# Editing a minibinder against a Caldivirga Mrr domain protein

The starting design is a 66-residue, three-helix minibinder that rests its first and third helices against the target, a restriction endonuclease type IV Mrr domain-containing protein from unclassified Caldivirga, or possibly one domain of it.

Target: MNVIDALLKLKVNLCDNERCVQRYLASLLGADVNVIINGYEVDVYGVGLAIEVKVNPRPYDGVGQAIALKRVLGISNVWLIHVFLRGYVNLSKHCGDLNLMLKGLDINYAVVSNDGLCLNGVLLK

Starting design: QTIIEELKEALASAAEESGDFTDEEKAAFAEFEAVEKQSGRGSREYREREARLIARGLRLLKRRLQ

This is the structural model for those sequences.
Amino acid sequence: MNVIDALLKLKVNLCDNERCVQRYLASLLGADVNVIINGYEVDVYGVGLAIEVKVNPRPYDGVGQAIALKRVLGISNVWLIHVFLRGYVNLSKHCGDLNLMLKGLDINYAVVSNDGLCLNGVLLK
Amino acid sequence: QTIIEELKEALASAAEESGDFTDEEKAAFAEFEAVEKQSGRGSREYREREARLIARGLRLLKRRLQ
Repeated sequence: MNVIDALLKLKVNLCDNERCVQRYLASLLGADVNVIINGYEVDVYGVGLAIEVKVNPRPYDGVGQAIALKRVLGISNVWLIHVFLRGYVNLSKHCGDLNLMLKGLDINYAVVSNDGLCLNGVLLK
Repeated sequence: QTIIEELKEALASAAEESGDFTDEEKAAFAEFEAVEKQSGRGSREYREREARLIARGLRLLKRRLQ
């Protein structure tokens, strides 16, 4: 099961905080949680995979951390995953802003809510 | 590690678990392979094609989950 499979199966209403989401994703992926590498905490860590998770974030939250995982740690498959557990999100605007910040950086990203999914700038409702 | 590679892996895994590729999925897979060979990945044309393929791949995967 890869990250796309996990995102499609993720049920955000089963979690009430960021740590729960991290553990849920790690369980789906068979990955480790909260691994420290060269002084950087990696939220979800697998073979050639690092995921930064932010719950109810502003569009720029976690971008710097994801860049560090990619550029400083040299991890080949880096994801930034923004998750909205409850409440309203303008998915199109949020995902568009995130896309502008991350395009061209070889970092995969997603926005997940109860109402839809955005993946690398592409909205799925 | 690219999003297209991730889509291909997810579709292949789904086909192994629940049956052979559909004709629509076979066509999508051919397009994924074609875009991987395409140059000019920073161009607007490439990004628009990639976005369409991501949407198509996600729709196909969502269909298998239902």

Every structure and every effect on binding described here comes from computation, not experiment.

On the binder's first helix, Ile3 nestles among target Ile4, Trp79, Leu119 and Asn120, while Leu7 also meets target Ile4. Binder Glu6 hydrogen-bonds to target Asn2 and Asn77, and Gln1 uses its backbone to bond to target Asn108.

Along the third helix, Ile54 and Leu58 cover the target's strand residues Val122, Leu119 and Leu124. Binder Leu61 and Leu65 lie against the target helix carrying Leu8, and Lys62 bonds to the backbone of target Lys125.

Each step edits the parent, meaning the best design so far.

## The N-terminus and the third helix

What does Gln1Met + Ala51Arg do? The modelled interaction stays about the same, so the starting design remains the parent. Arg51 settles against target Val122, which alanine only grazed, but Met1 loses glutamine's hold on target Asn77 and Asn108. Binder Glu6 also trades a hydrogen bond to target Asn2 for one to Trp79. Gains and losses may cancel.

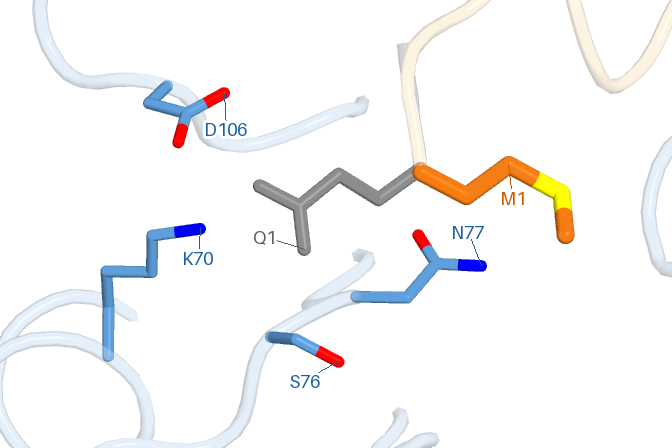
Gln1Met near target Ser76 and Asn77, with the old side chain gray, the new one orange and target residues blue. Only one of the repeated predictions is pictured each time, with dashes for its possible hydrogen bonds; only those that persist from model to model count as bonds in the text.

How does Gly57Val, in the third helix, fare? It underperforms badly in silico and is dropped. Neither residue keeps contact with the target, yet binder Gln1 slips off target Asn77 and Glu6 loses a bond to target Asn2. A branched side chain may crowd the binder's own fold, shifting how it sits.

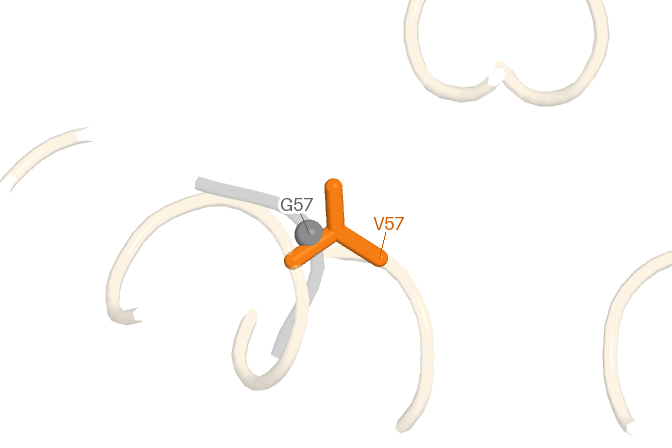
Gly57Val, with no target residue near enough to draw.

What follows from Leu58Asn + Leu65Gln? The modelled interaction gets much weaker, with no reliable placement for the binder. Leu58 covered target Leu119 and Leu124, and Leu65 lay against target Leu8 and Lys9. Polar amides are costly to bury against such greasy surfaces, which probably explains the result, though neither edit is isolated.

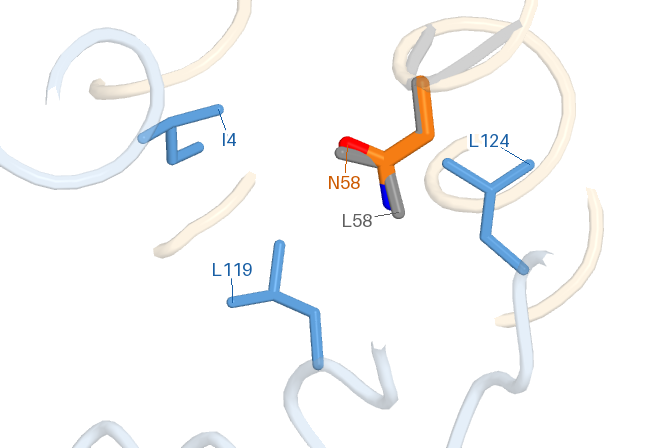
Leu58Asn beside target Ile4, Leu119 and Leu124, with the variant laid onto the parent's pose.

How does Leu60Phe + Lys62Arg + Leu65Phe compare? It underperforms the parent by a wide margin in silico. Phe65 keeps leucine's target partners, Arg62 retains the bond to target Lys125 and adds contact with Leu124, and position 60 stays off the interface. Binder Glu6 rearranges its contacts, and Gln1 loses its bond to target Asn108. The bulky rings may disturb the fit, but the contacts leave the size of the loss unexplained.

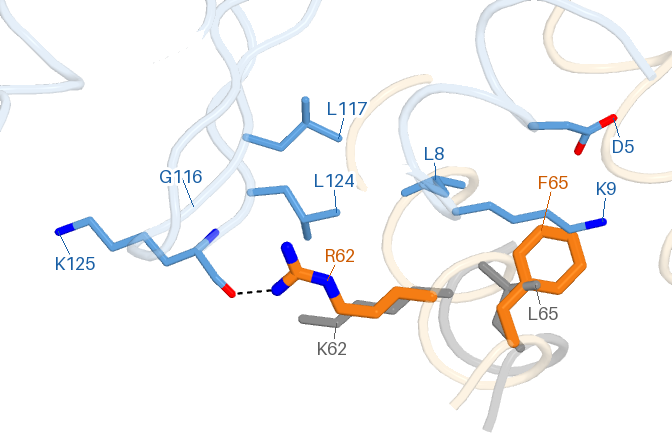
Leu65Phe and Lys62Arg with target Leu8, Lys9, Leu124 and Lys125.

What about Leu58Ala + Leu61Arg? The modelled interaction is again far weaker, the pose is uncertain, and the parent stands. Alanine is probably too short to cover target Leu119 and Leu124, while arginine brings a charge to where leucine met target Leu8. Either could be responsible.

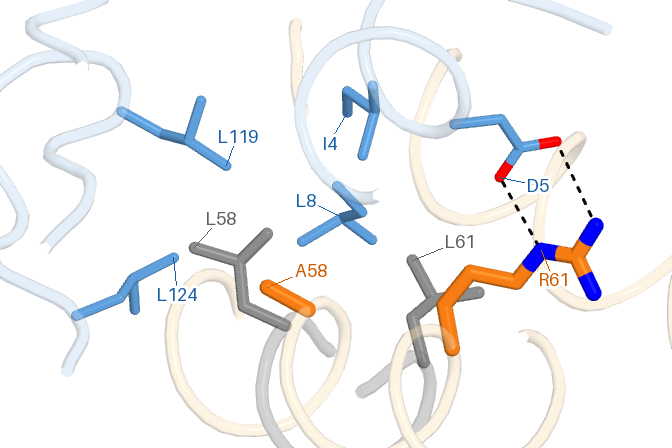
Leu58Ala and Leu61Arg with target Ile4, Leu8, Leu119 and Leu124.

## Around target Trp79 and Val122

What happens with Glu6Gln + Gly40Asp + Ala51Arg? This variant outperforms the parent in silico and replaces it. Gln6 keeps the backbone bond to target Asn2 and hydrogen-bonds to target Asn77 and Trp79, giving up glutamate's other bond to Asn2. A neutral amide may be easier to bury here than an acid. Arg51 again rests on target Val122, and loop position 40 stays clear of the target. The three edits share the credit.

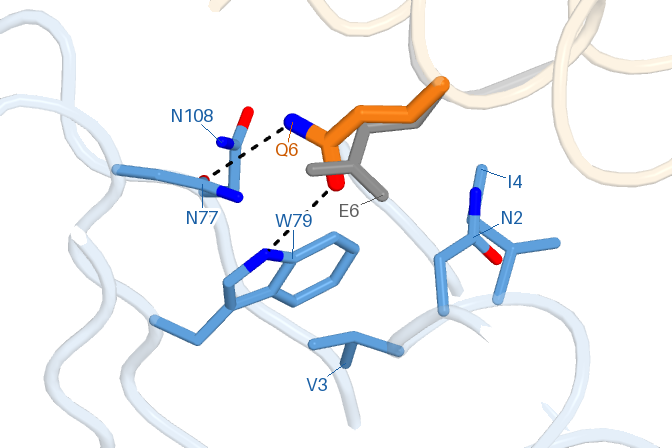
Glu6Gln among target Asn2, Ile4, Asn77 and Trp79.

Where does Gln6Tyr + Arg51Val + Ala55Gly lead? The modelled interaction weakens sharply, and no dependable pose emerges. Tyrosine may be too large for glutamine's niche beside target Asn77 and Trp79. Valine has less reach than arginine toward target Val122, and glycine, replacing an alanine that brushed the same residue, tends to loosen helices.

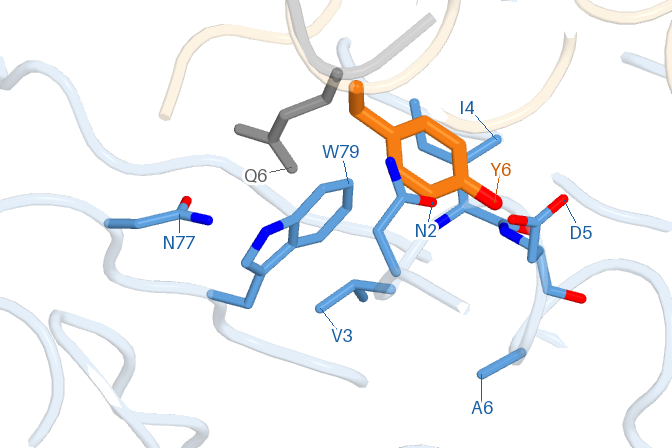
Gln6Tyr near target Asn2, Asn77 and Trp79, with the variant superimposed on the parent's pose.

What is the effect of Ala10Ser + Ile54Met? The pair heavily underperforms in silico and is discarded. Ser10 hydrogen-bonds to target Asn2 and Asp5, which alanine merely skimmed, and Met54 extends beyond target Val122 to Asn120. However, binder Gln6 loses its contact with target Ile4 and its bond to Asn77. The new contacts may come at the expense of better ones.

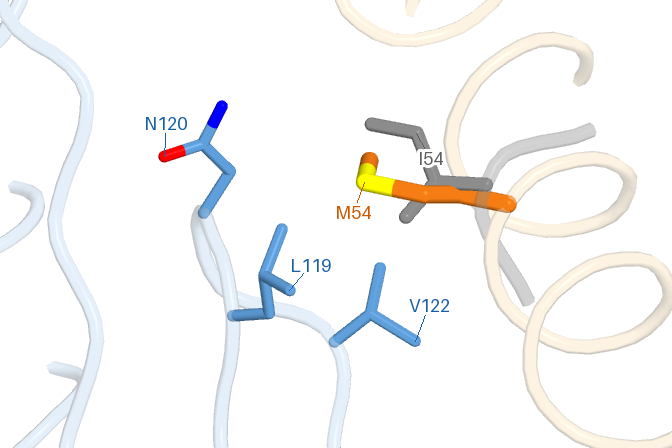
Ile54Met beside target Leu119, Asn120 and Val122.

How does Ala55Val do alone? The modelled interaction gets weaker, so alanine stays. Valine presses on target Val122 more fully, but binder Lys62 loses the contact it has with target Leu124 in this parent. The extra bulk may nudge the third helix out of place.

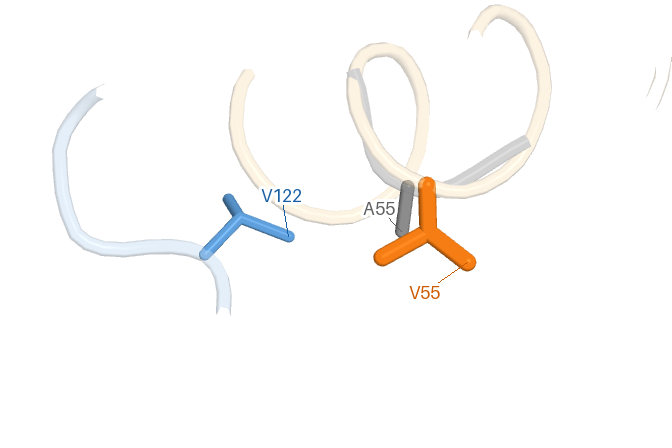
Ala55Val next to target Val122.

What does Gln1Met do by itself? The modelled interaction gets stronger, and this becomes the parent. In the previous parent, Gln1 only skims target Ser76, Asn77 and Asn108. Met1 lies against Asn77 and makes backbone hydrogen bonds to Ser76 and Asn108, so its side chain plausibly helps seat the terminus. Methionine formed no such bonds in the first step, suggesting that its value depends on the surrounding residues.

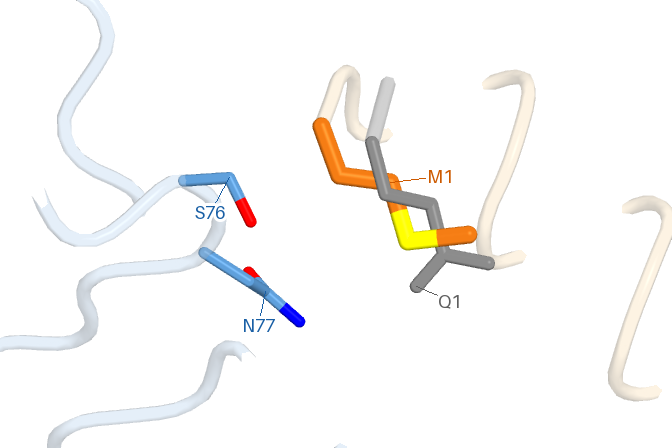
Gln1Met with target Ser76 and Asn77.

And Met1Asn + Ile3Tyr? The variant falls far short in silico, with no trustworthy pose. Asparagine replaces the methionine that rested on target Asn77, and tyrosine puts a large, polar-tipped ring where isoleucine fitted among target Ile4, Trp79 and Leu119. Crowding there is a plausible cause, though not an isolated one.

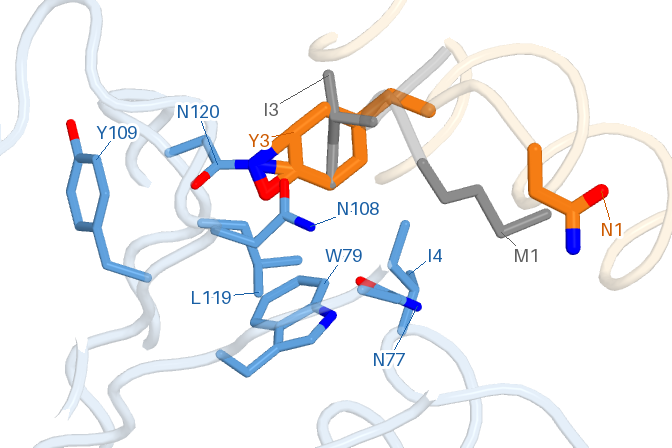
Ile3Tyr and Met1Asn with target Ile4, Asn77, Trp79 and Leu119.

## The target's C-terminus, the hydrophobic patch and the binder's outer positions

What comes of Glu16Arg + Glu50Gln + Lys62Arg? It underperforms in silico and is not kept. Like lysine, Arg62 touches target Leu124 and bonds to the backbone of Lys125. Positions 16 and 50 have no lasting target contact, so the contacts offer no explanation. The binder's shift toward positive charge could matter.

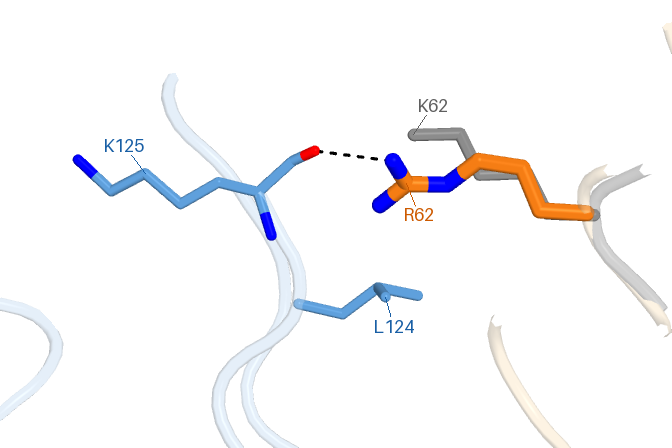
Lys62Arg with target Leu124 and Lys125.

How does Phe21Met + Lys62Arg turn out? The modelled interaction strengthens, and both edits carry forward. Arg62 again keeps lysine's partners, and loop position 21 remains off the interface, so the gain has no visible source. Because Arg62 also appears in weaker variants, it cannot be credited alone.

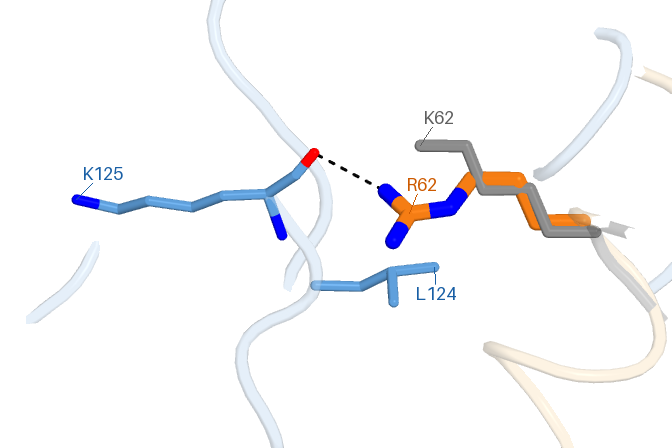
Lys62Arg alongside target Leu124 and Lys125.

What do Ile3Ser + Leu61Lys do together? The modelled interaction becomes much weaker and the binder's placement doubtful. Small, polar serine would leave the surface around target Ile4 and Trp79 poorly covered, and lysine offers a charge to target Leu8. Both helices probably lose a hydrophobic anchor.

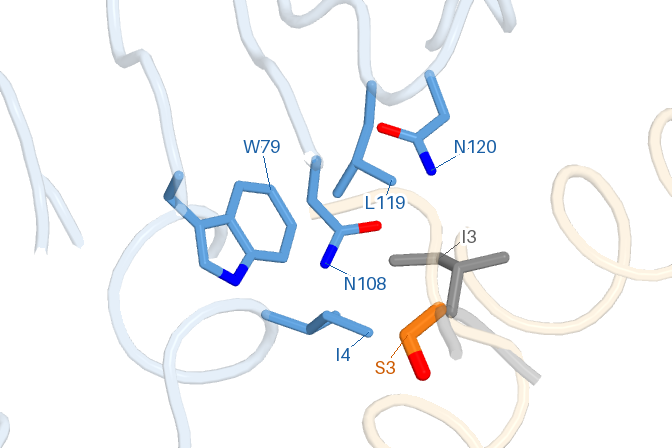
Ile3Ser near target Ile4, Trp79 and Leu119, with the variant placed on the parent's pose.

What about Lys26Gln, in the second helix? It performs about level with the parent in silico and is not adopted. Neither side chain engages the target, which is consistent with a tolerant position.

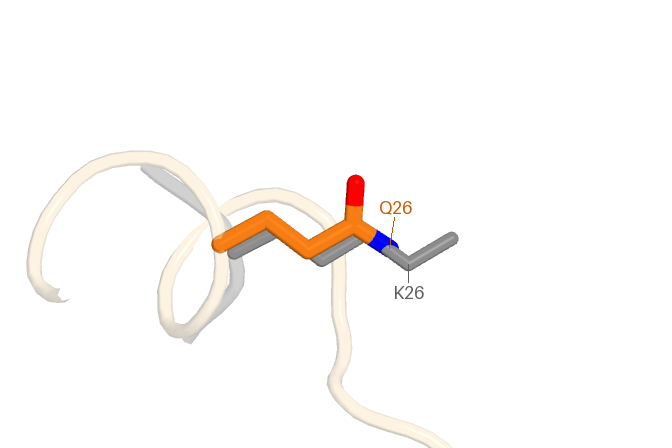
Lys26Gln, with no target residue close enough to show.

How does Glu9Leu + Ala55Val + Leu58Pro fare? It greatly underperforms in silico, leaving the parent in place. Leu9 lacks glutamate's light touch on target Asn2. Pro58 meets target Leu8 and Leu124 but abandons Leu119, while Val55 contacts target Leu124 and binder Arg62 moves from that residue to Leu8. Proline probably distorts the helix, and Ala55Val has already proved unfavorable alone.

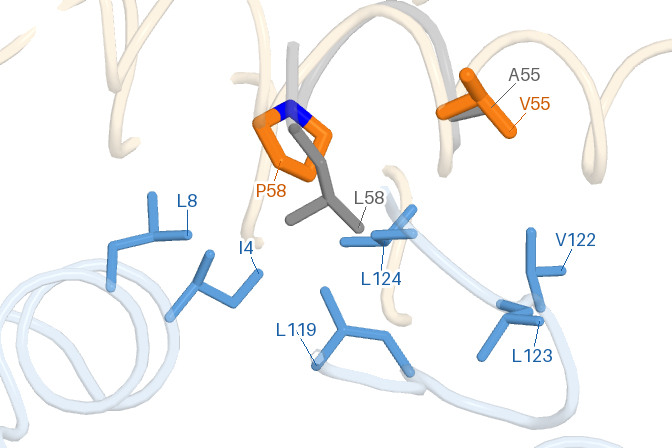
Leu58Pro and Ala55Val with target Leu8, Leu119, Val122 and Leu124.

## The resulting interface

The best design carries Gln1Met + Glu6Gln + Phe21Met + Gly40Asp + Ala51Arg + Lys62Arg. Its modelled interaction is much stronger than the starting design's, and its pose is predicted with confidence, although binder Arg47 sits near the like-charged target Lys103.

Final design: MTIIEQLKEALASAAEESGDMTDEEKAAFAEFEAVEKQSDRGSREYRERERRLIARGLRLLRRRLQ

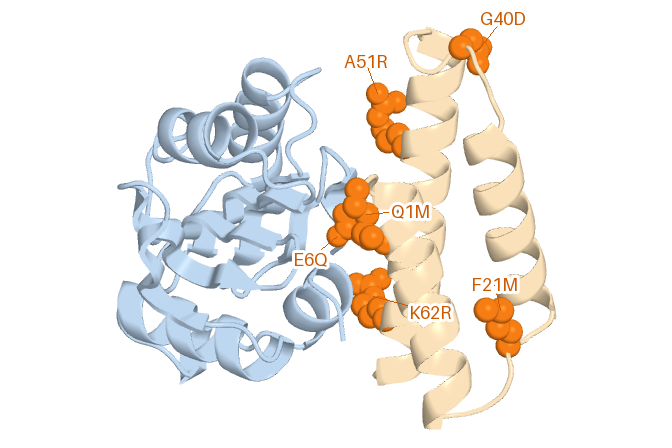
The final complex, with the target pale blue, the binder pale orange and side chains that differ from the start as orange spheres.

The predictions favor an aliphatic binder face: Ile3 and Leu7 against target Ile4, with Ile3 also meeting Trp79; Ile54 and Leu58 over target Val122, Leu119 and Leu124; and Leu61 and Leu65 on target Leu8. Around it, they favor Met1 beside target Asn77, Gln6 bonding to target Asn77 and Trp79, Arg51 reaching target Val122, and a long basic residue at 62 for the backbone of target Lys125.

They disfavor valine in place of the binder's small Ala55 and Gly57. Judging from combined edits, they also disfavor polar or charged replacements on the hydrophobic face, aromatic rings at 3, 6 or 65, proline at 58, and new contacts that displace existing ones.